# Mutating a minibinder against tubulin-specific chaperone A

Target, tubulin-specific chaperone A from Aculeata (possibly a single domain): MLTQIININVVIVHFVFETGVVKRLAKEKVTYEKEAAQQREKVQKLKEQDKDGYDIKKQEEVLQESLMMVPDCERRLVKAFEELKNILETEQDLKEVEDYIEAQKVLQEAEAQLPKEGEMLQMC

Starting minibinder, 81 residues: EESITIQVKNKEQLLRAAKFLLKIVESAENLPNVEAEIEVTREDDGWTVTLYMEYDEDDDEDYIEYPLYFIEKAMKEIAKQ

This is the structural model for those sequences.
């Protein structure tokens, strides 16, 4: 009995932390997408102005780094999303706990940031 | 950079603390700018267990700092039992 009470508190603290991870990654993905778009515009302007090739090449390297952050963040978000989802499925005894309800809302909101690969597979 | 340290007096407490903290570290792995580590040191009358968490204070305050408060409370509760 006492061990179960301790485990419940530990479990809640864990999925509260994982909820924060999902929220952070969803926010970061949006941020990285904005940064990549801004960097793409910067490179386009330099090419239109016929700037020095060395400067354009340096900015293209920055663009490539920004472009890689989006799929990396998305991969991490997918993993964190599935981890939180699995925790909530395992801990359904806690589904009336306020922190559990918050975690469900976070999953629902983060779902918009997940890749839509299932839809594309259906078309093929 | 944050650290949370507790002292545990027996192997049962050590096991519970380690299991909990490993789950925290596993969750933190998904964050690219966060480093989390666990240190366990044998003492004369038990063990010292430390969680180290390094993160960006400007962007991670609500997502890391507040959960660290609850993580510390959970660790201290384990050490009482």
């Amino acid at each position: 009995m006492l061990t179960q009470i301790i485990n419940i508190n530990v479990v809640i603290v864990h999925f509260v932390f994982e909820t924060g991870v999902v929220k952070r990654l969803a926010k970061e993905k949006v941020t990285y997408e904005k940064e990549a778009a801004q960097q793409r515009e910067k490179v386009q302007k330099l090419k239109e102005q016929d700037k020095d090739g060395y400067d354009i090449k340096k900015q293209e390297e920055v663009l490539q780094e920004s472009l890689m952050m989006v799929p990396d963040c998305e991969r991490r978000l997918v993993k964190a999303f599935e981890e939180l989802k699995n925790i909530l499925e395992t801990e359904q005894d806690l589904k009336e706990v306020e922190d559990y309800i918050e975690a469900q809302k976070v999953l629902q909101e983060a779902e918009a940031q997940l890749p839509k690969e299932g839809e594309m597979l259906q078309m093929c | 950079e944050e650290s949370i340290t507790i002292q545990v007096k027996n192997k049962e407490q050590l096991l519970r603390a380690a299991k909990f903290l490993l789950k925290i570290v596993e969750s933190a792995e998904n964050l690219p700018n966060v480093e989390a580590e666990i240190e366990v040191t044998r003492e004369d009358d038990g063990w010292t267990v430390t969680l180290y968490m390094e993160y960006d204070e400007d962007d991670d305050e609500d997502y890391i700092e507040y959960p660290l408060y609850f993580i510390e409370k959970a660790m201290k509760e384990i050490a009482k039992q």

The site lay on the target's helices, where a hydrophobic strip of Val10, Val13, Phe17, Val21 and Leu25 was bordered by polar residues, including His14, Arg24, Arg76 and Glu83. The binder covered it mainly with two helices and the loop following helix 1. Every structure and binding verdict here came from computation, and none was measured.

Each candidate was made from the best design so far and compared with it. Mutations always refer to the binder.

## Candidate 1: p.Asn33Tyr

Asn33, in the binder's loop, only grazed target Arg24. With tyrosine there, predicted affinity fell sharply, and no reliable complex emerged. The loop may have lacked room for a ring, though so faint an original contact explained little.

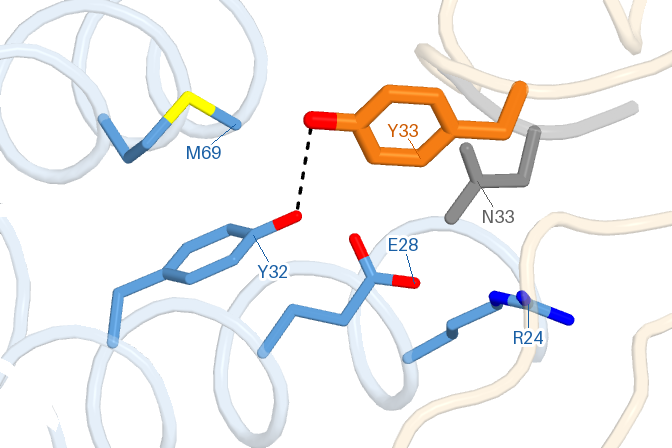
Close-up of p.Asn33Tyr with target Arg24, Glu28, Tyr32 and Met69, showing the old side chain in gray, the new in orange and target residues in blue. These views use one predicted model apiece and draw its polar contacts as dashes; the text counts only contacts that most of the models share.

## Candidate 2: p.Lys23Thr + p.Ala28Phe + p.Asn30Asp

In binder helix 1, Lys23 lay against target His14 and Ala28 against target Phe17. Asn30 touched the target's Lys79 and Ala80 and hydrogen-bonded to its Glu83.

This candidate was expected to be a much weaker binder, and its placement was uncertain. Crowding at position 28 or repulsion between the new aspartate and target Glu83 could have contributed, but neither was isolated.

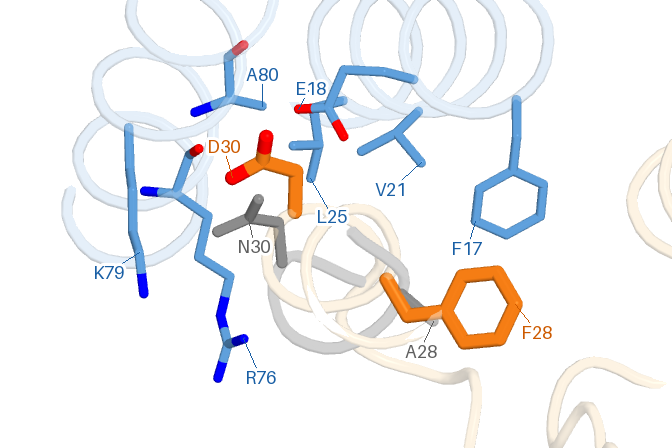
Mutations p.Ala28Phe and p.Asn30Asp overlaid on the earlier pose, with target Phe17, Glu18, Arg76 and Lys79.

## Candidate 3: p.Phe20Met

Phe20, in binder helix 1, covered target Val10 and Val13. The methionine version was predicted to bind worse.

Met20 reached both valines, but binder Ile24 and Ser27 lost contacts with target His14. A flexible chain probably braced this end of the helix less well than a broad, rigid ring.

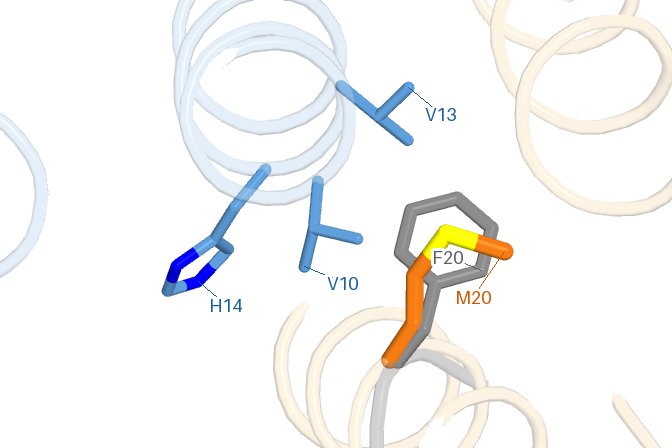
Mutation p.Phe20Met beside target Val10, Val13 and His14.

## Candidate 4: p.Pro32Arg

Pro32, in the binder's loop, rested against target Arg76. Predicted affinity rose with arginine, and this became the best design so far.

Arg32 lay along target Met69 and formed a salt bridge with target Asp72. Arginine's long, partly nonpolar stem and positive tip likely suited this pairing of a greasy residue with an acid.

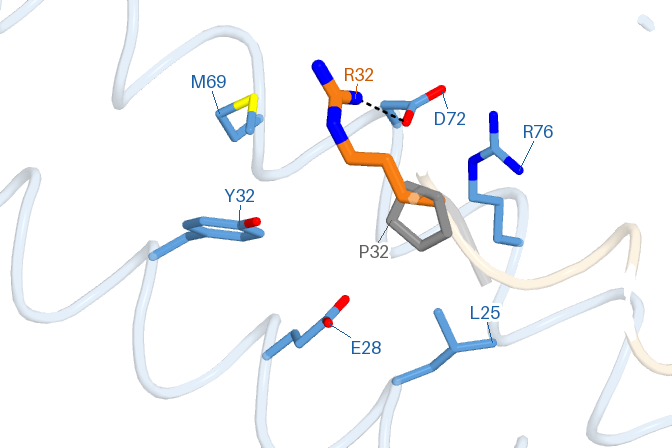
Mutation p.Pro32Arg with target Met69, Asp72 and Arg76.

## Candidate 5: p.Tyr63Phe

Tyr63, in binder helix 2, leaned on target Arg24. Removing its hydroxyl left predicted affinity about level, so the mutation was not kept.

Phe63 touched target Gly20, Val21 and Arg24, while binder Ile64 slipped off target Phe17. The hydroxyl appeared dispensable.

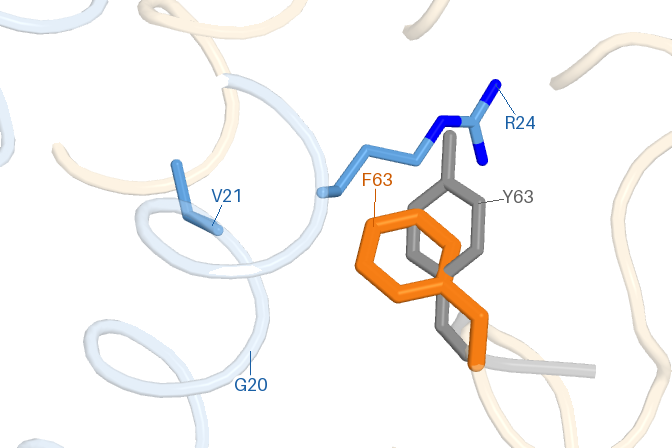
Mutation p.Tyr63Phe against target Gly20, Val21 and Arg24.

## Candidate 6: p.Phe20Ile + p.Asn30Tyr + p.Phe70Tyr

Binder Phe20 covered target Val10 and Val13, and Phe70 in helix 2 also touched that Val13. Binder Asn30 hydrogen-bonded to target Glu83 and, through backbone, to target Arg76.

The combination was predicted to bind far worse, with no trustworthy arrangement. Losing the ring at position 20 may have hurt again, but the added bulk at 30 and hydroxyl at 70 were also suspects.

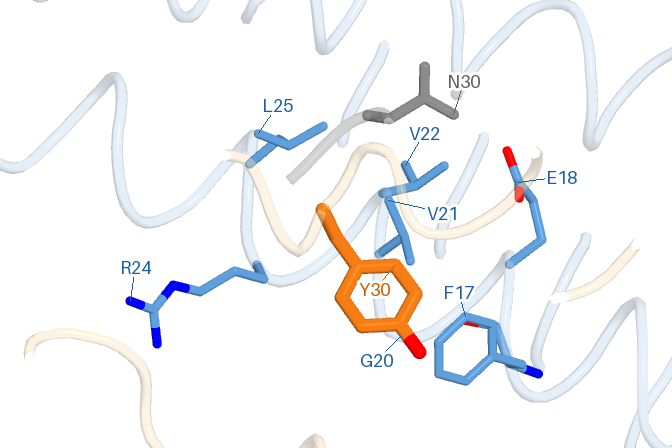
Mutation p.Asn30Tyr overlaid on the earlier pose, with target Phe17, Glu18, Val21 and Leu25.

## Candidate 7: p.Lys73Glu

Lys73, in binder helix 2, touched target Ile8. The glutamate version was expected to bind about equally well and was set aside.

Glu73 kept that contact. Both side chains offer a nonpolar stem, so the terminal charge probably mattered little.

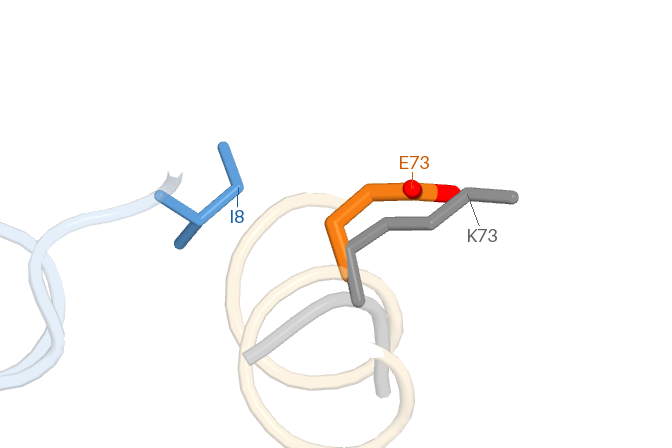
Mutation p.Lys73Glu next to target Ile8.

## Candidate 8: p.Asn30Asp + p.Arg32Tyr + p.Ile71Thr

Binder Asn30 bonded to target Arg76 and Glu83, Arg32 paired with target Asp72, and Ile71 in helix 2 brushed target Val13 and Phe17. Predicted affinity fell.

Asp30 gained a salt bridge with target Lys79 but sat near the like charge of target Glu18. Tyr32 spread over target Leu25, Tyr32, Met69, Cys73 and Arg76, replacing the salt bridge to Asp72 with a hydrogen bond. Thr71 only grazed target Val13. Poorer charge matching may have outweighed the extra packing, although no mutation could be blamed individually.

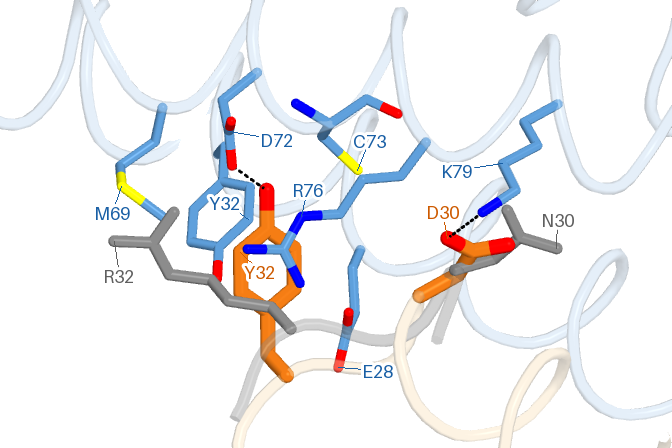
Mutations p.Arg32Tyr and p.Asn30Asp with target Tyr32, Met69, Asp72, Arg76 and Lys79.

## Candidate 9: p.Leu31Val

Leu31, in the binder's loop, nestled among target Val21, Arg24 and Leu25. Valine made for a far weaker predicted binder, with no dependable placement.

Valine is shorter and branches closer to the backbone. Leucine's particular reach and shape therefore seemed to anchor the loop.

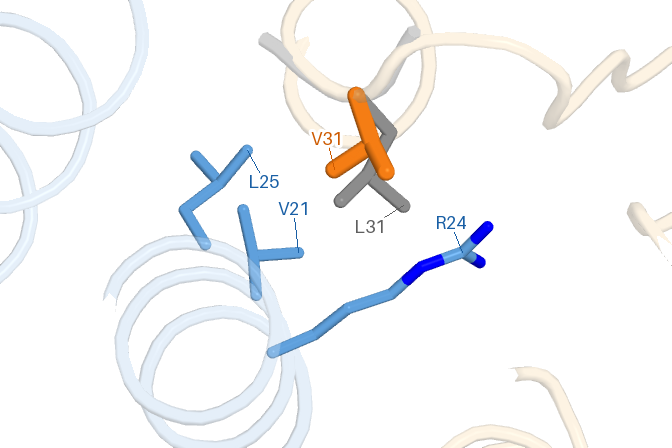
Mutation p.Leu31Val among target Val21, Arg24 and Leu25.

## Candidate 10: p.Lys23Asn + p.Ala28Phe + p.Arg32Met

Binder Lys23 touched target His14, Ala28 faced target Phe17, and Arg32 engaged target Met69 and Asp72. Predicted affinity dropped steeply, and the complex could not be modelled convincingly.

Methionine could not supply the salt bridge. Phenylalanine at 28 again accompanied a large loss, suggesting limited room, but both times position 23 had changed too.

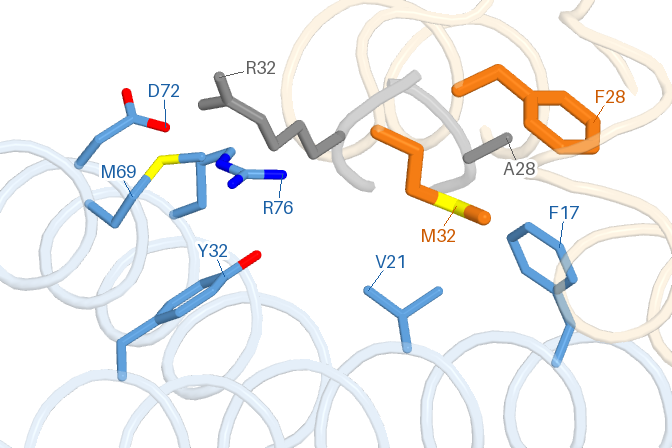
Mutations p.Arg32Met and p.Ala28Phe with target Phe17, Val21, Met69 and Asp72.

## Candidate 11: p.Lys23Leu + p.Ser27Gly + p.Asp58Glu

Binder Lys23 lay against target His14. Ser27, also in helix 1, hydrogen-bonded to target His14 and Glu18 and touched target Phe17, while loop residue Asp58 skimmed target Arg24.

The candidate was expected to be a weaker binder. Leu23 still touched target His14, Gly27 kept only a backbone hydrogen bond to target Glu18, and Glu58 made no lasting contact. Glycine's lost packing and tendency to loosen helices offered one plausible, unisolated explanation.

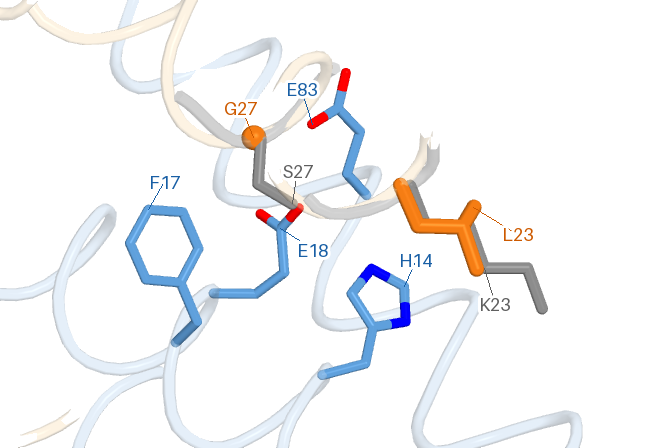
Mutations p.Ser27Gly and p.Lys23Leu with target His14, Phe17 and Glu18.

## Candidate 12: p.Phe20His + p.Arg32Val + p.Ile71Phe

Binder Phe20 covered target Val10 and Val13, Arg32 engaged target Met69 and Asp72, and Ile71 lightly touched target Val13 and Phe17. This design was predicted to bind much worse.

The binder shifted. His20 left target Val13, touching Val10 and Val11 and hydrogen-bonding to His14. Val32 made only a backbone hydrogen bond to target Arg24, and Phe71 met target Val13. Disturbing both ends of the interface together probably unseated it.

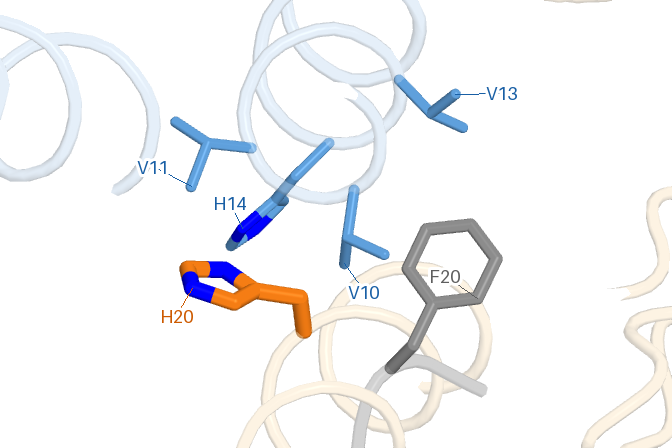
Mutation p.Phe20His with target Val10, Val11, Val13 and His14.

## Candidate 13: p.Ser27Ala + p.Tyr63Phe + p.Pro67Gln

Binder Ser27 bonded to target His14 and Glu18, and Tyr63 leaned on target Arg24. Both Ser27 and Pro67, in helix 2, touched target Phe17.

The combination was predicted to bind better and became the best design so far. All three new residues touched target Phe17, with Phe63 also covering target Gly20 and Val21. Serine's hydrogen bonds were evidently expendable here. Alanine favors helices and proline disrupts them, so steadier helices may have helped. Since p.Tyr63Phe alone had been neutral, the gain probably needed at least one of the other mutations.

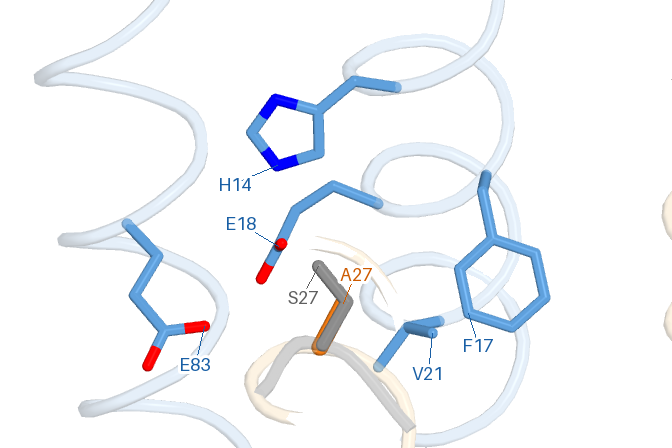
Mutation p.Ser27Ala with target His14, Phe17, Glu18 and Val21.

## Candidate 14: p.Glu77Tyr

Glu77, in binder helix 2, had no consistent partner on the target. Tyrosine left predicted affinity essentially unchanged and was not retained.

Tyr77 reached target Ile8, but this peripheral contact apparently added little.

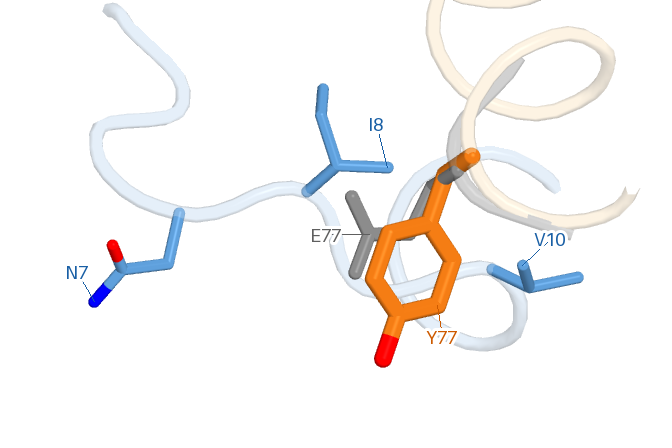
Mutation p.Glu77Tyr near target Asn7, Ile8 and Val10.

## Candidate 15: p.Glu26Ser

Glu26, in binder helix 1, lay against the similarly charged target Glu83. With serine, the design was expected to bind about as well, so glutamate stayed.

Ser26 hardly reached target Glu83, and binder Asn30 lost a hydrogen bond to target Lys79. Relief from repulsion may have been offset by lost contact.

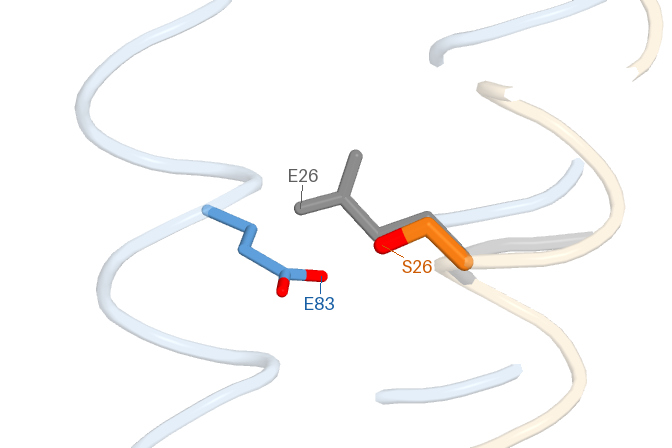
Mutation p.Glu26Ser beside target Glu83.

## Candidate 16: p.Ile24Leu + p.Leu31Phe + p.Lys73Gln

Ile24, in binder helix 1, touched target His14 and Phe17. Binder Leu31 sat among target Val21, Arg24 and Leu25, with a backbone hydrogen bond to target Arg76. Lys73 by then had no regular contact.

Predicted affinity fell a long way, leaving no credible placement. Together with the valine result, this suggested a closely fitted site at position 31, though the other mutations, particularly p.Ile24Leu, could have contributed.

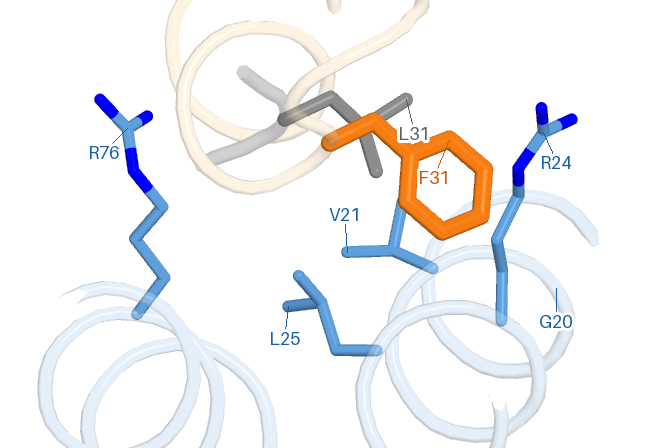
Mutation p.Leu31Phe with target Val21, Arg24, Leu25 and Arg76.

## Candidate 17: p.Phe20His + p.Ala27Gly + p.Glu77Lys

Binder Phe20 covered target Val10 and Val13, Ala27 touched target Phe17, and Glu77 lacked a steady partner. The result was expected to be a much weaker binder.

The complex shifted, and His20 again abandoned target Val13 while hydrogen-bonding to target His14. Gly27 only brushed target Phe17, Glu18 and Val21, and Lys77 grazed target Val97 and Glu98. The recurring shift suggested that a polar ring suited position 20 poorly, although histidine was never tested alone.

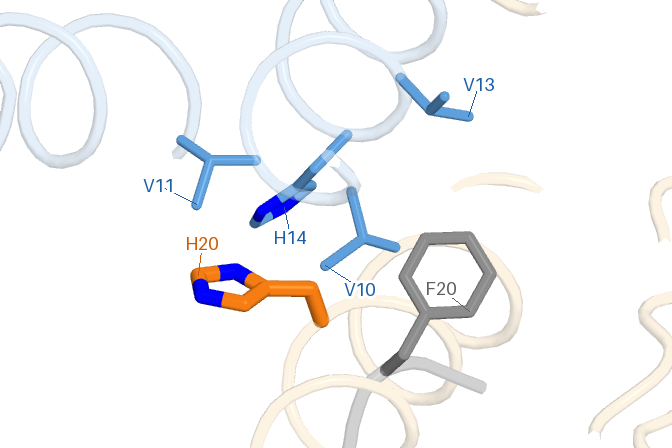
Mutation p.Phe20His beside target Val10, Val11, Val13 and His14.

## Candidate 18: p.Asn30Arg + p.Phe63Arg + p.Lys73Gln

Binder Asn30 hydrogen-bonded to target Arg76, Lys79 and Glu83, Phe63 covered target Phe17, Gly20 and Val21, and Lys73 was unengaged. The candidate was predicted to bind far worse.

Arg30 gained a salt bridge with target Glu18 but lost the hydrogen bonds to target Lys79 and Glu83. Arg63 gave up the ring's packing and approached the positive target Lys23, while Gln73 remained free. Either arginine could have driven the loss.

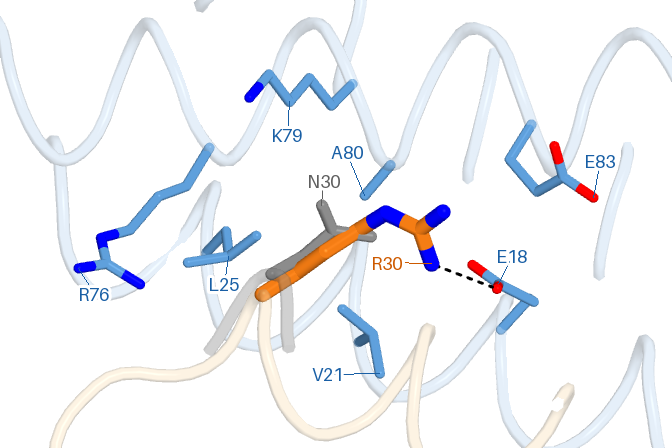
Mutation p.Asn30Arg with target Glu18, Arg76, Lys79, Ala80 and Glu83.

## The final design

Candidate 13 was the best overall, carrying p.Ser27Ala + p.Pro32Arg + p.Tyr63Phe + p.Pro67Gln. It was predicted to bind far better than the starting design, through a confidently modelled interface.

Final sequence: EESITIQVKNKEQLLRAAKFLLKIVEAAENLRNVEAEIEVTREDDGWTVTLYMEYDEDDDEDFIEYQLYFIEKAMKEIAKQ

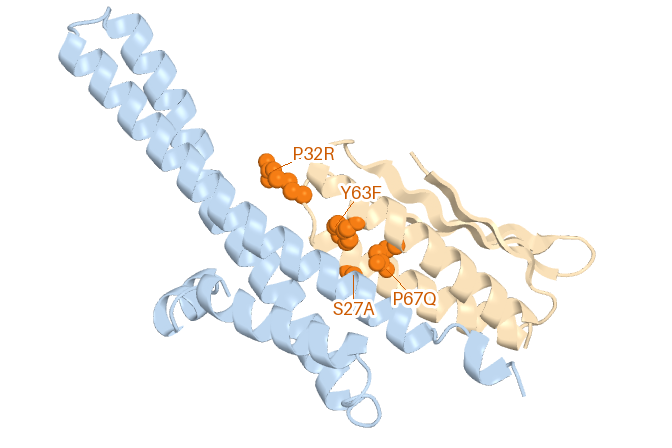
The whole final complex, with the target pale blue, the binder pale orange and side chains differing from the start as orange spheres.

## What this target wants from a binder

The predictions favored close hydrophobic coverage of the target's strip. The clearest evidence supported binder Phe20 over target Val10 and Val13, and binder Leu31 among target Val21, Arg24 and Leu25. Target Phe17 was the hub, surrounded by binder Ile24, Ala27, Ala28, Met53, Phe63, Gln67 and Ile71. Alanines at 27 and 28, an aromatic ring at 63 and glutamine in place of Pro67 were favored there, though only on evidence from combinations.

At the polar edge, the models favored a long, positive side chain at binder position 32, where arginine reached target Met69 and Asp72. Small, neutral Asn30 appeared to suit the mixed charges of target Lys79 and Glu83. Binder positions 26, 73 and 77 tolerated single mutations without predicted benefit.

The predictions argued against methionine at binder position 20, valine at 31 and tyrosine at 33. Less directly, they disfavored histidine at 20, glycine at 27, bulk at 28 or 31, charge or bulk at 30, and arginine at 63. New hydrogen bonds and salt bridges did not rescue predicted affinity when the central packing was disturbed.